# Shaping a minibinder for the copper chaperone PCu(A)C

A methionine on an exposed strand marks this site on PCu(A)C, a copper chaperone from Burkholderiales. With other methionines it forms a pliable, nonpolar surface, beside a loop bearing arginines.

Target sequence: MPLRFILAFLLAVTAPLHARDYQAGKLHLEQPTARPTRPGQPAAAAYVTIENRGNAPDRLIGASTAVAGKTEIHTMTMEGGVMKMREAGEIMIAPGTTVVMQPGDGYHIMLLGLKKPLKTGEQFPLTLHFEKAGKVKVAVEVSDKIGGGPPRGHQGGGHPQAQ

Starting minibinder, 90 residues: MNKEKALELLRDIRNNSQFEYEGIRMSADDENFFVDAAELVVESGKPAELLDELAEEIVAKSDDMTEEEVISIYMLADKIRYRLEKAMEQ

Co-folded model of the target and the binder:
Amino acid sequence: MPLRFILAFLLAVTAPLHARDYQAGKLHLEQPTARPTRPGQPAAAAYVTIENRGNAPDRLIGASTAVAGKTEIHTMTMEGGVMKMREAGEIMIAPGTTVVMQPGDGYHIMLLGLKKPLKTGEQFPLTLHFEKAGKVKVAVEVSDKIGGGPPRGHQGGGHPQAQ
Amino acid sequence: MNKEKALELLRDIRNNSQFEYEGIRMSADDENFFVDAAELVVESGKPAELLDELAEEIVAKSDDMTEEEVISIYMLADKIRYRLEKAMEQ
């Protein structure tokens, strides 16, 4: 096989079938990730960044995955010096805003009754259910590094009108 | 210094925060034990995932934890680990 043919084949195999960006109507989803778990750990959390590029609100109202018996939408808030984690039920994504999920504060998707450990380098499917955008299936990457910041696009050069 | 910022965060958690999962507050002894372990990780330069191993060991050695208490142990370890990792990156 010519080397150029092998390289093109490898690039095609690694192309964005595993991309971390997803689109559901006017919603843009980024970096669905979960941290690896210990053997016998009964629960884990998944995190995703959700940008609403539309003019109307949407809601994340549910999620499901085969790796867990149940999923819940949870939030963590600071109330009177107490870090409180509880089920939120849903997440409102106001128009033009971004919801960033990360382990520190705010929202996360709790995976309860894990059927197997989550191991670094693995991926698992997670279906997100939005009230308006509907169901979106994403591949959650199991990684020690949780993606969770706003997207940081960088446009090169000083050519804003470049083709 | 990233290390100093991480230690400052841990002092804030110890002095000013308690952890509660679904209405069940973690005991001060358990929370302080995790904060002490996290300080040792920061001072020794050891990997922060040792906190996850500690959570596993606490759960394995307890005979009377509810499912919510088991979940809260793992989730506290994950929150502290994440905050440490973020503080050490800055």

The binder's first strand pairs with the target backbone at Gly81, Met83 and Met85. Its fourth helix lies across the neighboring surface, and its third faces target Arg38. Every structure and binding outcome here comes from computation, not experiment. Each mutant is made from, and compared with, the best design so far, called the baseline.

## 1. D78Q

D78Q appears to have no effect on predicted binding. Binder Asp78, in helix 4, forms a salt bridge with target Arg35 and a hydrogen bond with Tyr47. Glutamine loses both but hydrogen-bonds to Arg35, which may compensate. The baseline keeps aspartate.

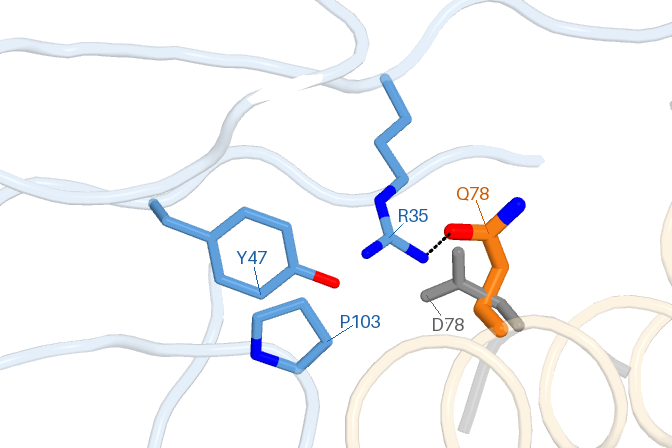
D78Q near target Arg35, Tyr47 and Pro103, with the old side chain gray, the new one orange and target residues blue. These views use one predicted model apiece and draw its polar contacts as dashes; some don't hold up in repeat predictions, and the text doesn't count them.

## 2. I71W

The I71W mutant's predicted affinity decreases. Binder Ile71, in helix 4, rests against target Ala43. With tryptophan the complex cannot be modelled reliably, perhaps because the indole ring is too large for this close fit. Isoleucine stays.

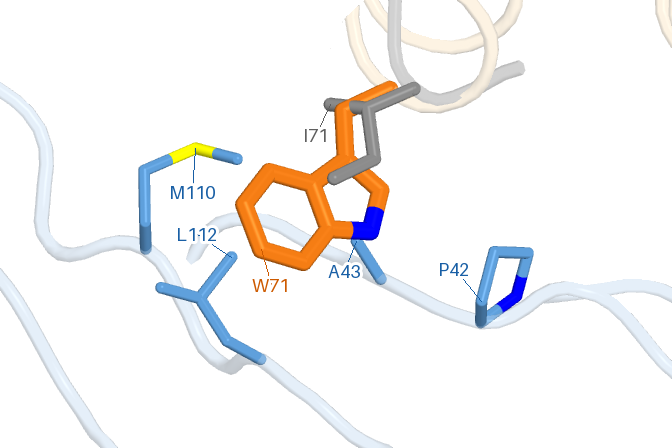
I71W with target Pro42, Ala43, Met110 and Leu112.

## 3. E53R

The expected consequence of E53R is preserved binding. Binder Glu53, in helix 3, only grazes target Arg38. Arginine lies against that residue but brings positive charges together, so packing and repulsion may cancel. The edit is not kept.

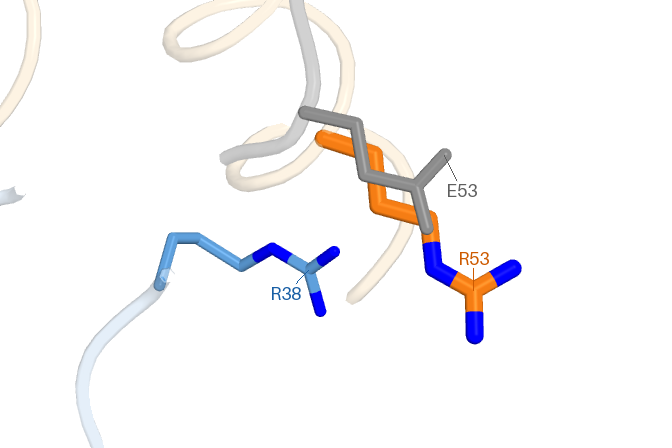
E53R beside target Arg38.

## 4. E20Y

The computed effect of E20Y on binding is neutral. Binder Glu20, in the first strand, makes backbone hydrogen bonds with target Met83 and Met85 and leans on Lys84. Tyrosine retains all of this and adds contact with Val82. The backbone probably does most of the work here, and the baseline is unchanged.

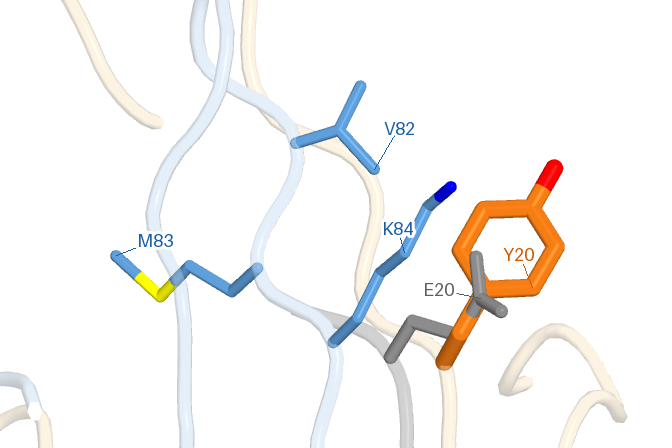
E20Y alongside target Val82, Met83 and Lys84.

## 5. Y82K

Y82K appears to impair predicted binding. Binder Tyr82, in helix 4, hydrogen-bonds to target Gln102 and covers the loop from Gln102 to Gly104. The lysine mutant has no dependable placement, suggesting that a flexible, charged chain cannot replace the flat ring. Tyrosine remains.

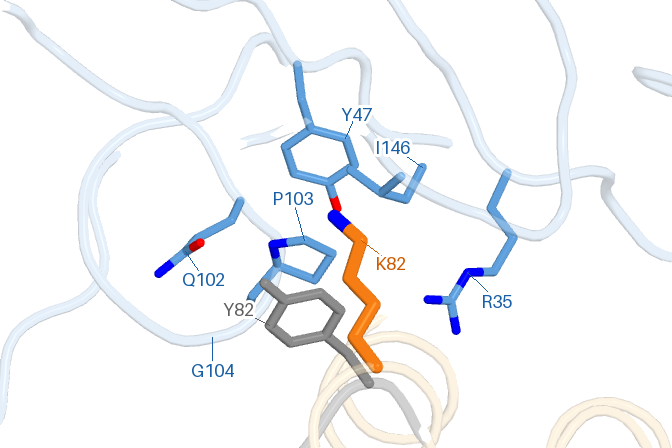
Y82K laid onto the earlier design's pose, near target Arg35, Tyr47, Gln102, Pro103 and Gly104.

## 6. R81H

R81H is worth a look, because it improves predicted binding. Binder Arg81, in helix 4, forms a salt bridge with target Asp144 but presses its positive charge against Arg35. Histidine, usually uncharged, touches both without that bridge.

Elsewhere, binder Asp52 gains a salt bridge to target Arg35, while binder Glu85 and Arg83 lose theirs to the target. Relief of repulsion around Arg35 plausibly outweighs the losses. This mutant becomes the baseline.

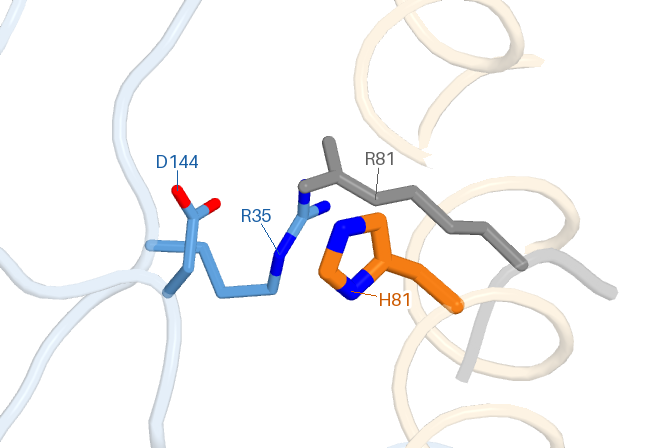
R81H with target Arg35 and Asp144.

## 7. Y82V

The Y82V mutant's predicted affinity decreases sharply. In this baseline, binder Tyr82 hydrogen-bonds to target Gln102 and also contacts Pro103 and Ile146. With valine, the docking becomes uncertain. Like lysine, it lacks the ring and hydroxyl, which together may anchor this end of the helix. The edit is dropped.

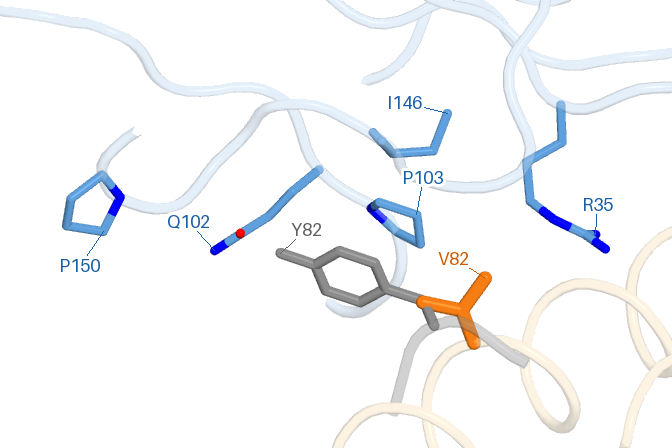
Y82V near target Arg35, Gln102, Pro103 and Ile146.

## 8. H81M

The expected consequence of H81M is greatly weakened binding. Binder His81 lies against target Arg35 and Asp144, and the methionine mutant yields no trustworthy complex. Removing a positive charge is therefore unlikely to be the whole benefit of histidine. These charged neighbors seem to need a polar partner, which both arginine and histidine supply. His81 stays.

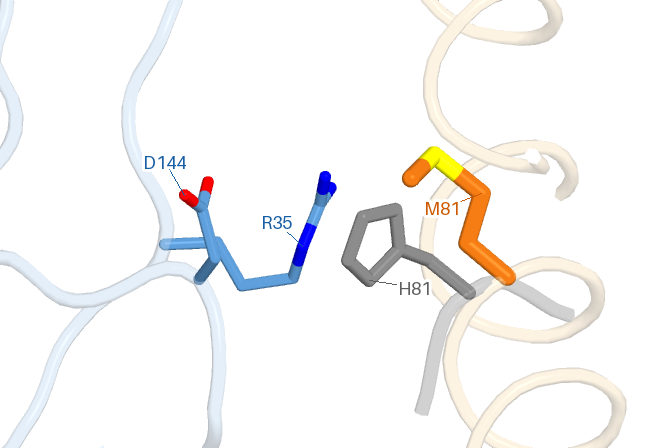
H81M with target Arg35 and Asp144.

## 9. M75Y

The computed effect of M75Y on binding is detrimental. Binder Met75, in helix 4, nestles against target Ala44, Met85 and Met110. Tyrosine keeps the methionine contacts and trades Ala44 for Met76 and His108. The contacts alone do not explain the loss, though a rigid ring with a hydroxyl may suit this nonpolar patch less well. Methionine is retained.

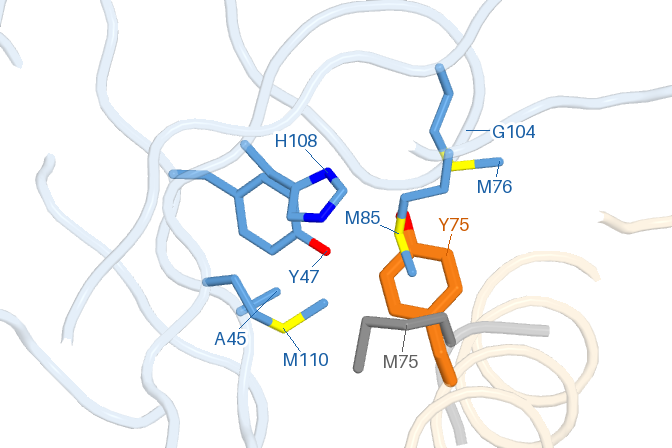
M75Y among target Met76, Met85, His108 and Met110.

## 10. S17V

S17V appears to impair predicted binding. Binder Ser17, in the loop before the pairing strand, brushes target Met78, Gly81 and Met83. Valine sits more firmly on those methionines, but binder Phe19 loses contact with target Met85, among other rearrangements. A larger, nonpolar residue may disturb the entry to the strand. Serine stays.

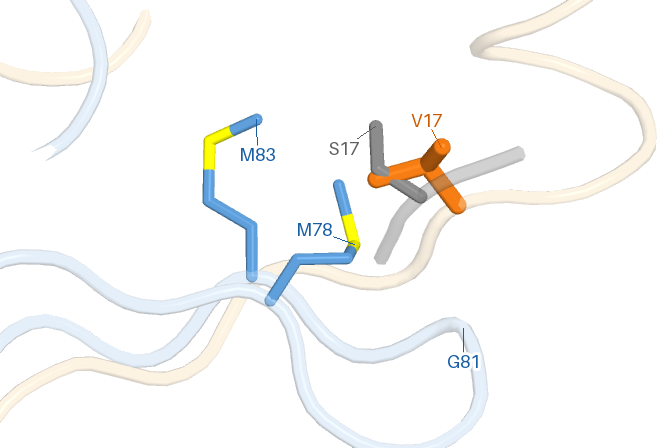
S17V near target Met78, Gly81 and Met83.

## 11. E53W

E53W is worth a look, because it severely impairs predicted binding. Binder Glu53 has only glancing contact with target Arg38, yet tryptophan leaves the binder without a reliable position. That slight contact cannot account for so large a change, although a bulky ring may fit poorly in these charged surroundings. The baseline stands.

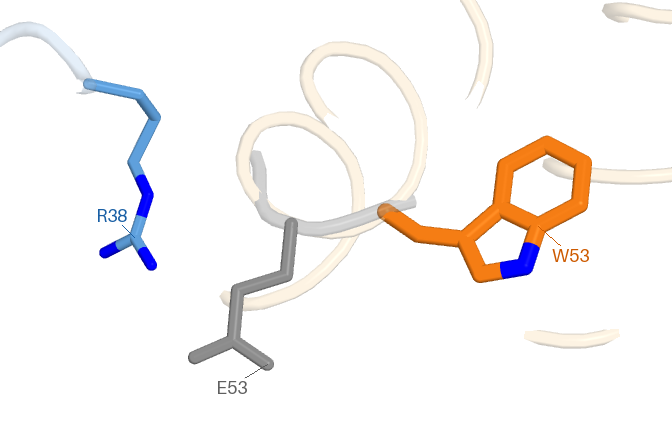
E53W beside target Arg38.

## 12. D52S

The D52S mutant's predicted affinity decreases. Binder Asp52, in helix 3, forms a salt bridge with target Arg35 and touches Arg38, though it also lies near the negative Asp144. Serine keeps only the Arg38 contact. The bridge seems to be worth more than the repulsion costs, and aspartate stays.

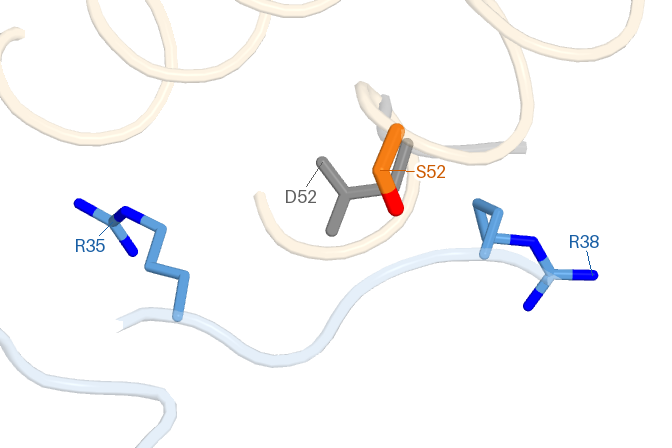
D52S with target Arg35 and Arg38.

## 13. D52L

The expected consequence of D52L is weakened binding. Leucine, like serine, touches target Arg38 but cannot form the salt bridge to Arg35. Since a small polar residue and a larger nonpolar one both fall short, the missing negative charge is the likely cause. Binder Asp52 is kept.

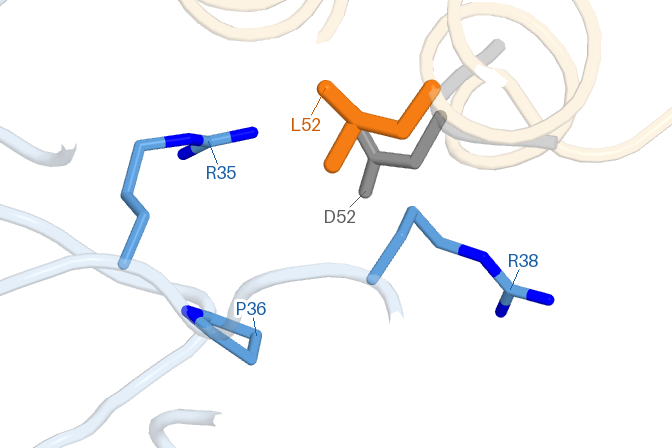
D52L near target Arg35, Pro36 and Arg38.

## 14. S17L

The computed effect of S17L on binding is detrimental. Where binder Ser17 skims the target, leucine makes no consistent contact, and the whole binder shifts. Binder Glu89 gains a salt bridge to target Lys145, but Asp52 loses its bridge to target Arg35 and Phe19 leaves target Met76. As with valine, added bulk seems to unsettle the interface. Serine remains.

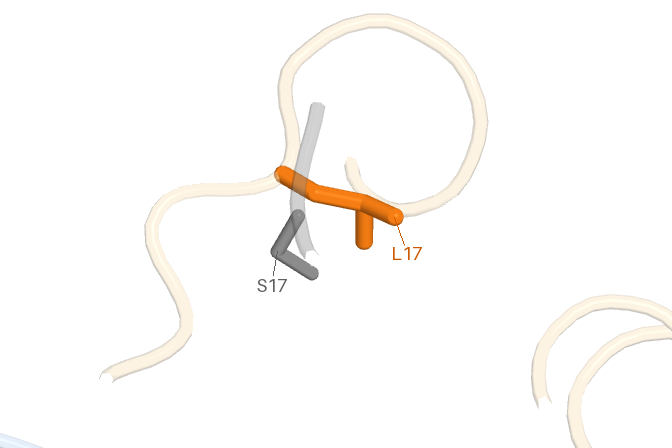
S17L with the old binder laid onto the new pose, where no target residue is close enough to be drawn.

## 15. E53I

E53I appears to impair predicted binding greatly. Isoleucine replaces the glutamate that grazes target Arg38, and no convincing complex results. Arginine was tolerated here, albeit on an earlier baseline, whereas tryptophan and isoleucine are not. The position may need a flexible, hydrophilic side chain of either charge. Binder Glu53 stays.

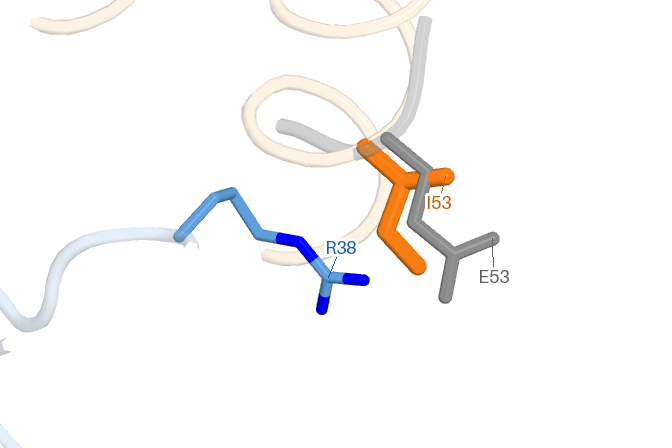
E53I beside target Arg38.

## 16. D78E/K79V

D78E/K79V is worth a look, because it improves predicted binding. In this baseline, binder Asp78 has just its salt bridge to target Arg35. The longer glutamate keeps that bridge, hydrogen-bonds to Tyr47 and packs against Arg35, Tyr47 and Pro103. Next along helix 4, Lys79 touches target Met83 and Gly104, whereas valine meets Met76, Pro103 and Gly104.

Extra reach at 78 and a compact nonpolar group at 79 could each help, but neither edit is tested alone. Both enter the baseline.

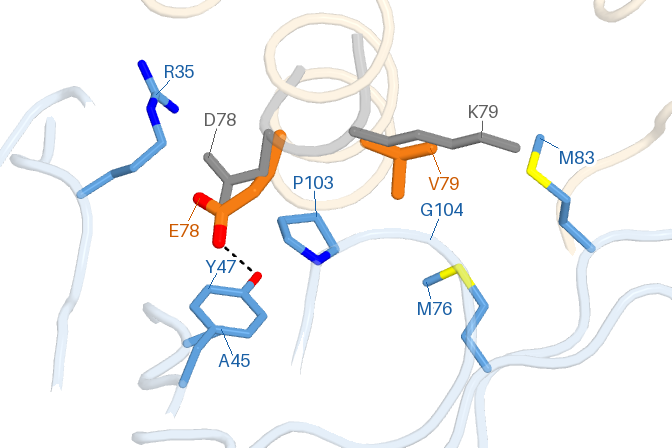
D78E/K79V with target Arg35, Tyr47, Met76, Met83, Pro103 and Gly104.

## 17. E22M

The E22M mutant's predicted affinity increases. Binder Glu22, in the loop after the pairing strand, hydrogen-bonds to the backbone of target Glu87 but sits near its negative side chain. Methionine gives up that bond and packs against Glu87, while keeping the Arg86 contact and the backbone bond to Met85. Removing the repulsion probably helps, and the edit is carried forward.

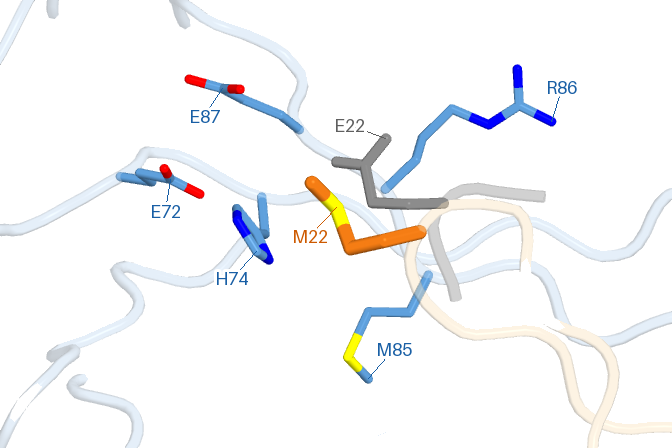
E22M near target Glu72, His74, Met85, Arg86 and Glu87.

## 18. E31Y

The expected consequence of E31Y is strengthened binding. Binder Glu31, in helix 2, hardly reaches target Met83. Tyrosine packs against it, while binder Ser17 loses its contact there. Aromatic rings pair well with methionine's polarizable sulfur, which may explain the gain. This edit is kept.

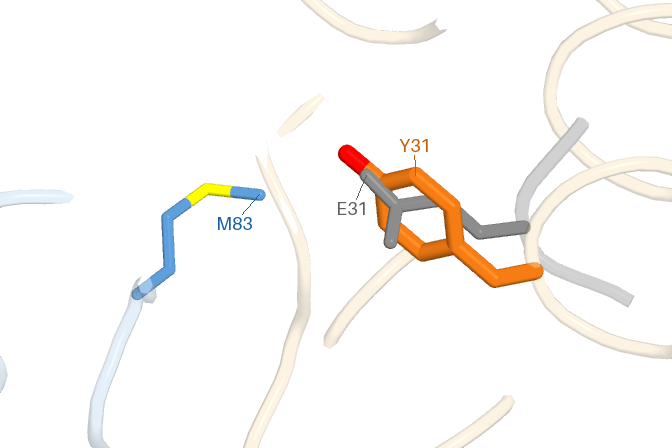
E31Y beside target Met83.

## What this target wants from a binder

The best design carries E22M/E31Y/D78E/K79V/R81H. Its predicted binding is far better than that of the start, and its interface is modelled with confidence.

Final sequence: MNKEKALELLRDIRNNSQFEYMGIRMSADDYNFFVDAAELVVESGKPAELLDELAEEIVAKSDDMTEEEVISIYMLAEVIHYRLEKAMEQ

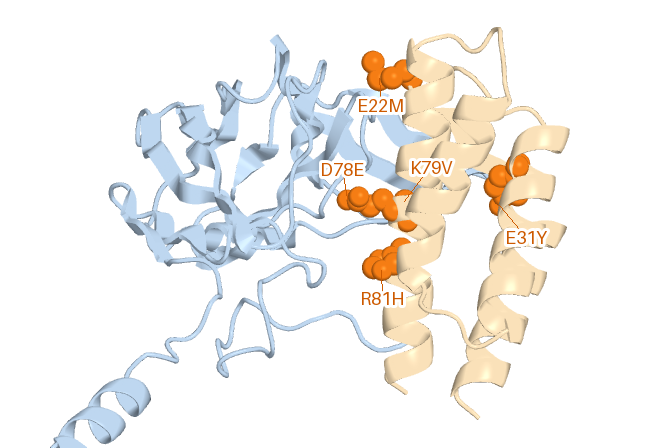
The whole final complex, with the target pale blue, the binder pale orange and side chains that differ from the start as orange spheres.

The predictions favor a binder whose residues 18, 20 and 22 pair through their backbone with target Gly81, Met83 and Met85. Position 20 accepts glutamate or tyrosine, while 22 does better with uncharged methionine beside target Glu87. Nonpolar and aromatic side chains cover the target's methionines: Phe19 and Tyr31 on Met83, Tyr21 and Met75 on Met85 and Met110, and Val79 on Met76.

Around target Arg35, they favor acids at binder positions 52 and 78 and a polar histidine at 81, although Glu78 is supported only together with Val79. Binder Glu53 and Glu56 form salt bridges with target Arg38 in the final model. Binder Tyr82 supplies a ring and hydroxyl for target Gln102 and Pro103.

The predictions argue against larger nonpolar residues at binder position 17, bulky rings at 71 and 75, hydrophobic residues at 53 and 81, and removing the charge at 52 or the tyrosine at 82.